The target is a HEAT repeat domain-containing protein from Acinetobacter, possibly just one domain of it. Its binding site runs across a series of helices and their connecting loops, mixing hydrophobic patches with charged side chains.

Target sequence: MIVDNQTTLAIFASRYLDTLSTQELIDWLDDINPEVRTLIARKLHCKGTREVFDLAKDWSTSIVCYQREIAAFLLGQLGCLSECKYPFQTESKTILIDLINDENSEVRVAAVAACGHLYREGLDSDLEALILGYSNDDCTEVRISIAVTLGNSSGSEKIRQVYANYLEDDEVAEWAEVGLEILEDRLNKS

Starting minibinder: MPLRKVGRSSFSPLGYARRLIALAEENGLDPEKVRRPIIRAIFSGDPPLDPEDEVEFVEELRRAA

Backbone model:
């Protein structure tokens, strides 16, 4: 059992958050402390409820970039552990398309990854094409997010060329290796 | 001291992956052996959701290693 002070405090904080209603969590989500925002967003993201989706939709057009990033995170994961997984998948896709085009690179990172989570069994062709359009993004973190997320792609010749290029980029290569492994596993199982 | 700051990518699978790799490394696991299964779990599996799940996930990696 791993037990240190920071882990112990995080566990107590997490257990306290479990006593709060969904609305109480939503009301606290926009805390000034980013660690509080992270803990609460993690409690919210697997809930498949309308109020969490409505929050994420509202925050997806916020002028505050961390709110748009949290929106992408929520939309990609919303209801992932519930019995009816991803109850807002189609609506979330529409919003994530806008967030992939976001001016802020951290929002783009989150939105690309969110599409991978939302479509774990395979990206739609329009999402794949949009993500491919960012394959030469100036931000290394965006290219890393793409490298792993394309593991959920069709594995087309164009996708494989992107992977070949990424494998020669020292900053992206290790992530691209994992993305390519995911892709091969998926294609071999179908 | 407040909770350790999580980098900006903490709201994305990249942030989760880096944090779990760091947690495993702090607990003596070889990052070269755990990085791939952590990234796979986060991007194509069912990632841990809270700190207790994260501790259990790291212990599972230890047992598998």
């Amino acid at each position: 059992m791993i037990v240190d002070n920071q882990t112990t405090l995080a566990i107590f904080a997490s257990r306290y958050l479990d006593t709060l209603s969904t609305q109480e969590l939503i009301d606290w989500l926009d805390d000034i402390n980013p660690e509080v925002r992270t803990l609460i967003a993690r409690k919210l993201h697997c809930k498949g409820t309308r109020e969490v989706f409505d929050l994420a939709k509202d925050w997806s057009t916020s002028i505050v970039c961390y709110q748009r990033e949290i929106a992408a995170f929520l939309l990609g994961q919303l209801g992932c552990l519930s019995e009816c997984k991803y109850p807002f998948q189609t609506e979330s896709k529409t919003i994530l398309i806008d967030l992939i085009n976001d001016e802020n690179s951290e929002v783009r990172v989150a939105a690309v990854a969110a599409c991978g989570h939302l479509y774990r069994e395979g990206l739609d062709s329009d999402l794949e094409a949009l993500i491919l359009g960012y394959s030469n993004d100036d931000c290394t973190e965006v290219r890393i997010s793409i490298a792993v997320t394309l593991g959920n792609s069709s594995g087309s010749e164009k996708i494989r060329q992107v992977y070949a290029n990424y494998l020669e980029d020292d900053e992206v290569a290790e992530w691209a290796e994992v993305g390519l492994e995911i892709l091969e596993d998926r294609l071999n199982k179908s | 001291m407040p909770l350790r700051k999580v980098g900006r990518s903490s709201f994305s699978p990249l942030g989760y992956a880096r944090r779990l790799i760091a947690l495993a490394e702090e607990n003596g696991l070889d990052p070269e052996k755990v990085r791939r299964p952590i990234i796979r779990a986060i991007f194509s599996g069912d990632p841990p959701l809270d700190p207790e799940d994260e501790v259990e996930f790291v212990e599972e990696l230890r047992r598998a290693a």

The starting binder sets its first two helices near the target's Trp175, while a loop and its third helix reach toward the target's N-terminal end. Each mutant is compared with the reference, meaning the best design so far. All structures and binding effects here are model predictions, and experiments might show otherwise.

Let's begin with Ile42→Leu, in the binder's second helix, which is predicted to leave binding about unchanged. Isoleucine makes a backbone hydrogen bond to the target's His117, whereas leucine only grazes that residue. The bond seems dispensable, and the starting design remains the reference.

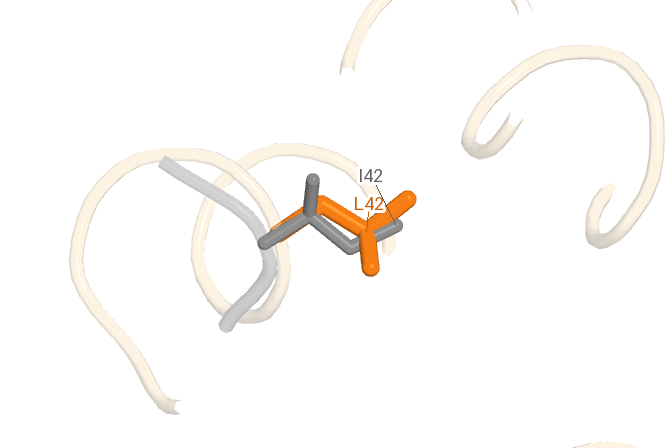
Ile42→Leu, with no target residue near enough to draw; close-ups show the old side chain in gray, the new in orange and target residues in blue. In every panel, a dashed line is a polar contact in that particular model; a bond that most other predictions lack is treated as absent in the text.

With Glu54→Asp, in the third helix, the binder is predicted to bind more strongly than the reference. Both acids form a salt bridge with the target's Arg42, but aspartate does so with a shorter side chain. Elsewhere, binder Asn27 gains a hydrogen bond to the backbone of target Ile2, and binder Arg19 no longer sits close to the like-charged Arg42. The shorter bridge may seat the binder better. This mutant becomes the reference, and Asp54 is carried forward.

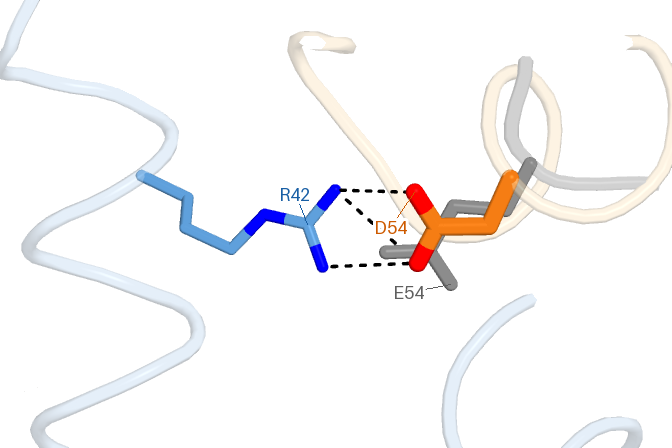
Glu54→Asp beside the target's Arg42.

The loop swap Leu49→Val comes out as affinity-preserving in the prediction. Leucine packs against the target's Cys46 and Leu81, while valine instead makes a backbone hydrogen bond to target Arg42. The trade looks roughly even, and the reference stands.

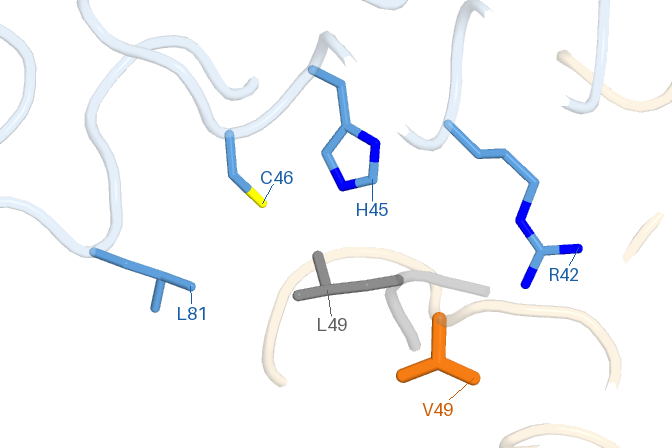
Leu49→Val with target residues Arg42, His45, Cys46 and Leu81.

Phe11→Gln, in the loop before the first helix, should leave the binder about equally potent, by prediction. The ring lies against the target's Arg37, Thr38, Glu69, Ile70 and Phe73. Glutamine loses Arg37 and Phe73 but keeps the rest and hydrogen-bonds to Thr38, which may compensate. We keep phenylalanine.

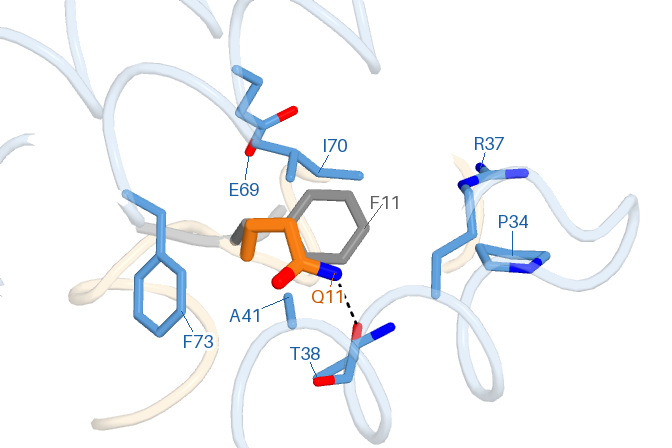
Phe11→Gln among target residues including Thr38, Glu69, Ile70 and Phe73.

Now take Arg62→Trp, in the third helix, which is predicted to hurt binding. Neither side chain has a lasting contact with the target, so the effect is presumably indirect. Binder Asn27 loses its bond to target Ile2, and binder Glu52 comes near the like-charged target Asp18.

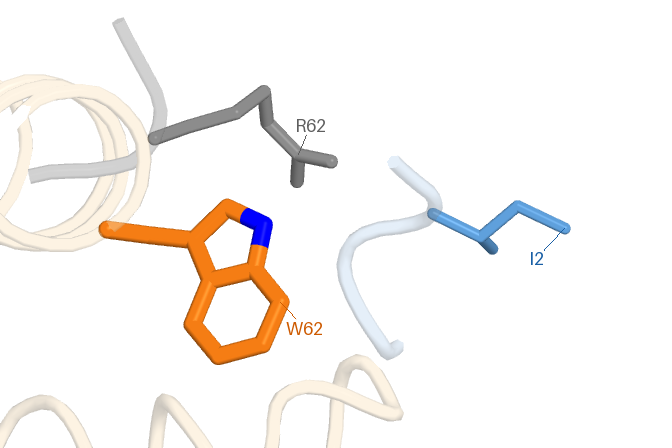
Arg62→Trp with the target's Ile2.

The first-helix mutant Tyr16→Gln is computed to bind about as strongly as the reference. Tyrosine rests against the target's Arg42 and hydrogen-bonds to it, while glutamine merely brushes target Phe73. Those tyrosine contacts apparently matter little, but the swap offers no gain and is set aside.

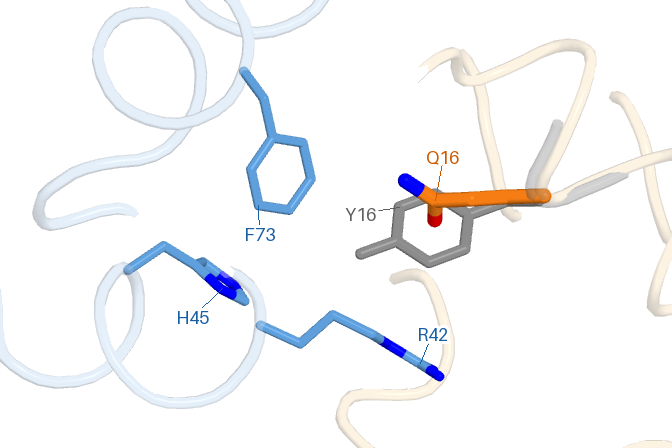
Tyr16→Gln with target residues Arg42, His45 and Phe73.

Pro51→Thr, at the start of the third helix, is predicted to lower affinity. Proline nestles against the target's Ala10, Ile11, Ser14 and Leu39, and threonine retains only Ala10 and Ile11. The rigid ring probably both fills this patch and steadies the beginning of the helix.

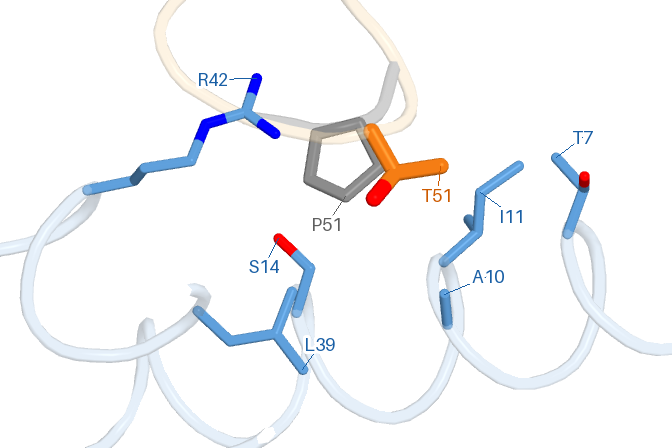
Pro51→Thr with target residues including Ala10, Ile11, Ser14 and Leu39.

Ser12→Thr, just ahead of the first helix, is expected to make the binder less potent. Serine lightly touches the target's Glu69 and Val109, whereas threonine packs on target Ala110. Its branched side chain may fit this turn less well, though the contacts show no clear penalty.

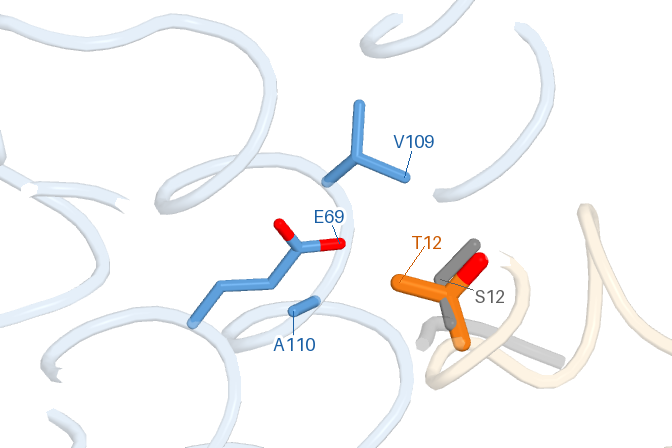
Ser12→Thr with target residues Glu69, Val109 and Ala110.

Consider Arg62→Ala, which hurts predicted binding. Alanine, like arginine, makes no sustained target contact, and again binder Asn27 lets go of target Ile2. Since both a small and a bulky replacement fare worse, size alone is an unlikely cause. Arginine may support the binder's own structure, but the interface doesn't settle the question.

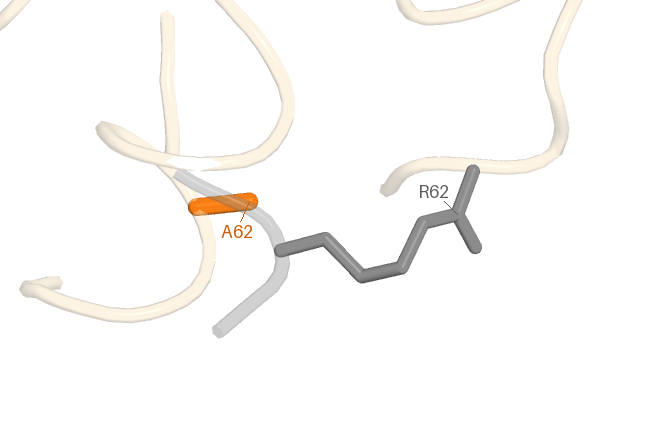
Arg62→Ala, with the old binder laid onto the new pose and no target residue near enough to draw.

Carrying Glu52→Lys in its third helix, the binder is modelled as binding more weakly than the reference. Both residues pack on the target's Ile11, but only glutamate forms a salt bridge with target Arg15. Reversing the charge removes that attraction, the likeliest reason for the drop.

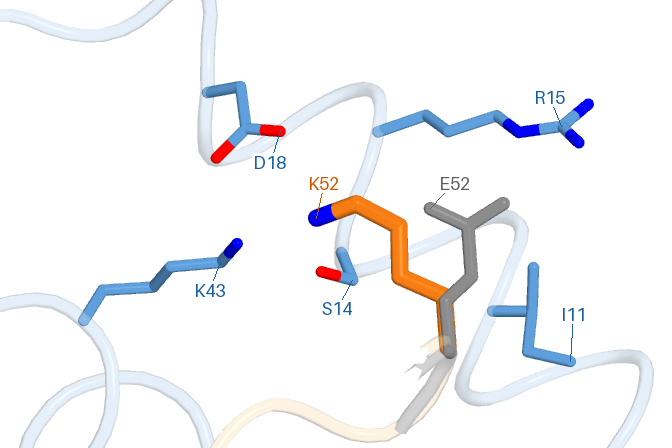
Glu52→Lys with target residues including Ile11, Arg15 and Asp18.

The prediction classes the loop swap Pro47→Ser as affinity-lowering. Proline packs against the target's His45 and Gln77, and serine replaces this with a hydrogen bond to Gln77. That bond may not repay the lost packing and the added flexibility of the loop.

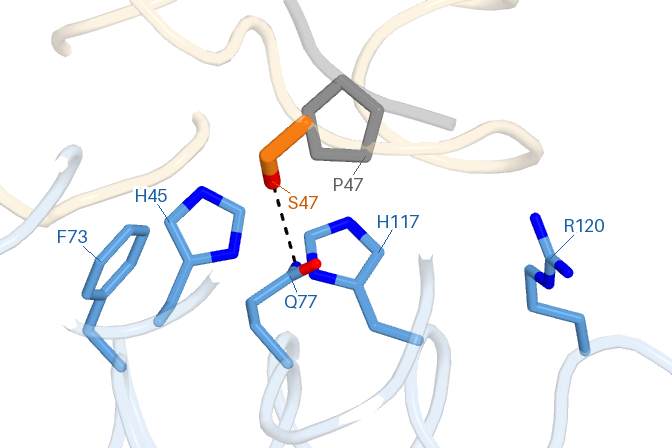
Pro47→Ser with target residues including His45, Phe73 and Gln77.

Asp50→Leu, further along that loop, may reduce potency, according to the prediction. Aspartate, although near the target's acidic Asp18, forms a salt bridge with target Lys43 and a backbone hydrogen bond to target Arg42. Leucine loses both and only skims the target's Arg42, Cys46 and Leu81, so it seems to surrender a polar anchor for very little.

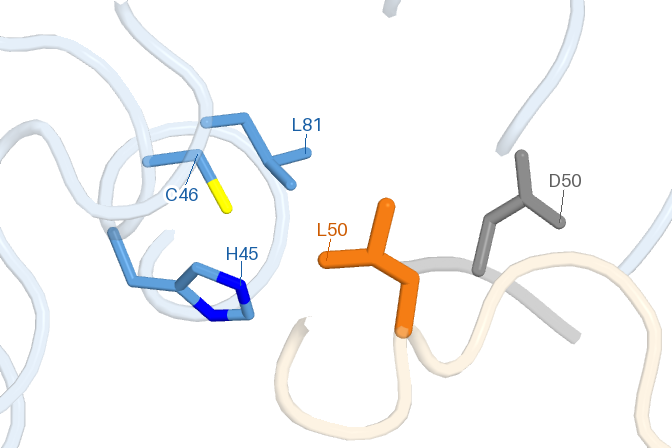
Asp50→Leu with target residues His45, Cys46 and Leu81, the old binder laid onto the new pose.

Let's turn to Leu14→Phe, in the first helix, which is predicted to weaken binding. Both side chains pack on the target's Ile144, Ser145 and Trp175, with phenylalanine exchanging target Glu141 for Val109. Nearby, binder Ala17 leaves Trp175 and binder Arg18 loses its salt bridge to Glu141. The larger ring may be nudging the helix out of place.

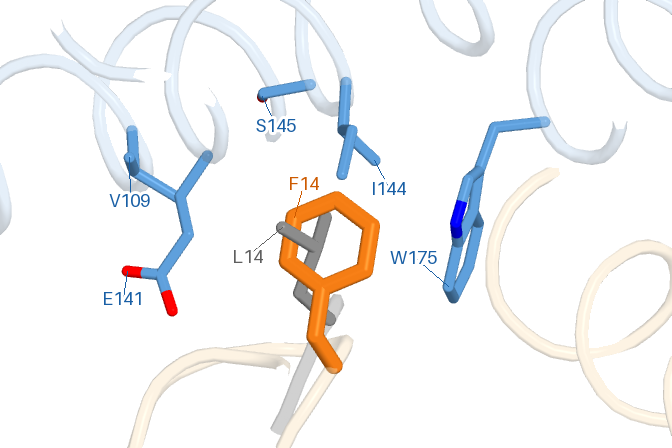
Leu14→Phe with target residues Val109, Glu141, Ile144, Ser145 and Trp175.

The second-helix mutant Phe43→Glu is computed to bind far more weakly than the reference. Phenylalanine packs on the target's Val148, while glutamate leaves it for target Ile182. A carboxylate is costly to bury among hydrophobic side chains, and this one finds no salt bridge, which plausibly accounts for so large a loss.

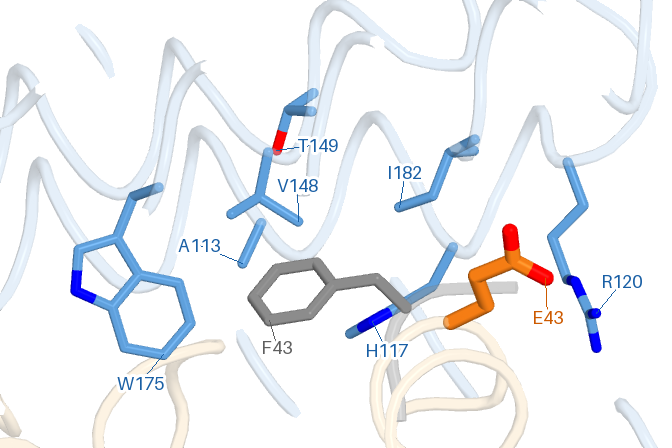
Phe43→Glu with target residues including Val148, Trp175 and Ile182.

Asp50→Glu registers as affinity-lowering in the prediction. Glutamate keeps the salt bridge to target Lys43 and the backbone bond to target Arg42, stays near target Asp18, and even adds a hydrogen bond to target Ser14. These contacts don't explain the decline. Taken with the leucine result, it suggests that the loop needs aspartate's particular shape, and that charge alone is not enough.

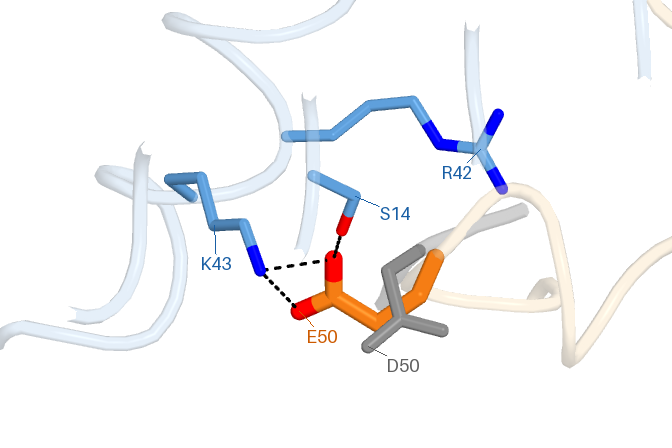
Asp50→Glu with target residues Ser14, Arg42 and Lys43.

Gly45→His, in the loop after the second helix, is predicted to make the binder far more potent. Glycine offers only a backbone hydrogen bond to the target's Arg120. Histidine packs against the target's Gly116, His117, Arg120 and Val148, hydrogen-bonds to Asn152, and makes a backbone bond to His117. A ring that can both pack and hydrogen-bond seems well suited to this partly polar niche. The pose also shifts, bringing binder Pro13 onto the target's Ser145, Val148 and Trp175, so some of the gain may come from reseating the binder. This mutant becomes the reference.

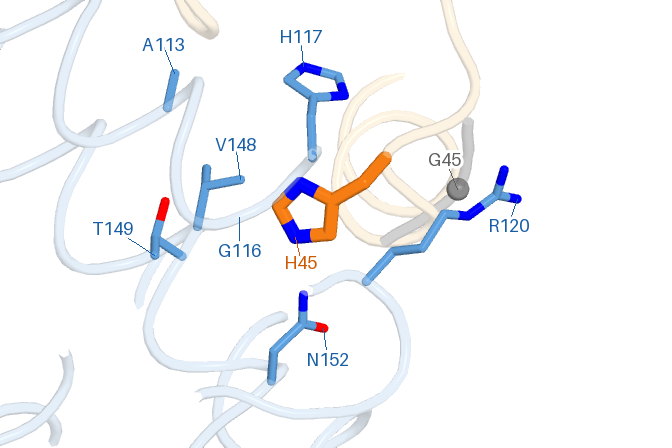
Gly45→His with target residues including Gly116, His117, Arg120, Val148 and Asn152, the old binder laid onto the new pose.

The best design overall therefore combines Glu54→Asp and Gly45→His. It is predicted to bind far better than the starting binder, with a confidently modelled interface.

Final sequence: MPLRKVGRSSFSPLGYARRLIALAEENGLDPEKVRRPIIRAIFSHDPPLDPEDDVEFVEELRRAA

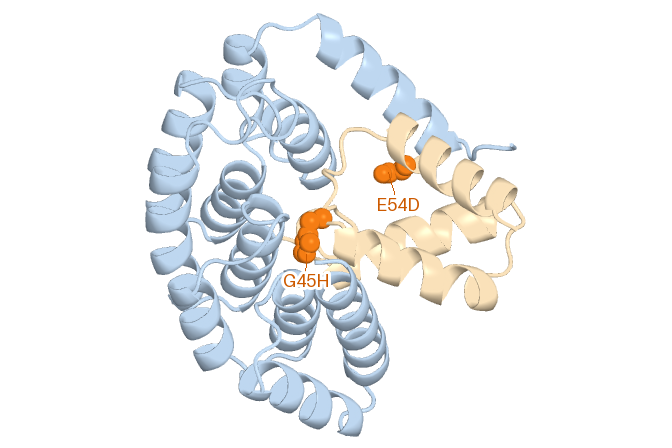
The final complex, with the target in pale blue, the binder in pale orange and the side chains that differ from the start as orange spheres.

For this target, the predictions favor a hydrophobic core bordered by well-matched charges. Binder Phe43 is central, ending up among the target's Val148, Trp175, Val178 and Ile182, with binder Pro13 and Ile39 also on Trp175. Beside it, they favor histidine at binder position 45, packing and hydrogen-bonding between the target's His117 and Asn152. Toward the target's N-terminal end, they favor acids on the binder: Asp50 for Lys43, Glu52 for Arg15 and the short Asp54 for Arg42. At the other end, binder Arg35, Arg36 and Arg40 pair with the target's Glu174, Glu177, Glu181 and Asp185, although no swap tests them.

The predictions also favor keeping the binder's Pro47, Pro51, Ser12, Leu14 and Arg62, while positions 11, 16, 42 and 49 tolerate the swaps tried. The changes to avoid on the binder are, above all, an acid at 43, followed by a positive charge at 52, extra bulk at 12 or 14, and a longer or nonpolar side chain at 50.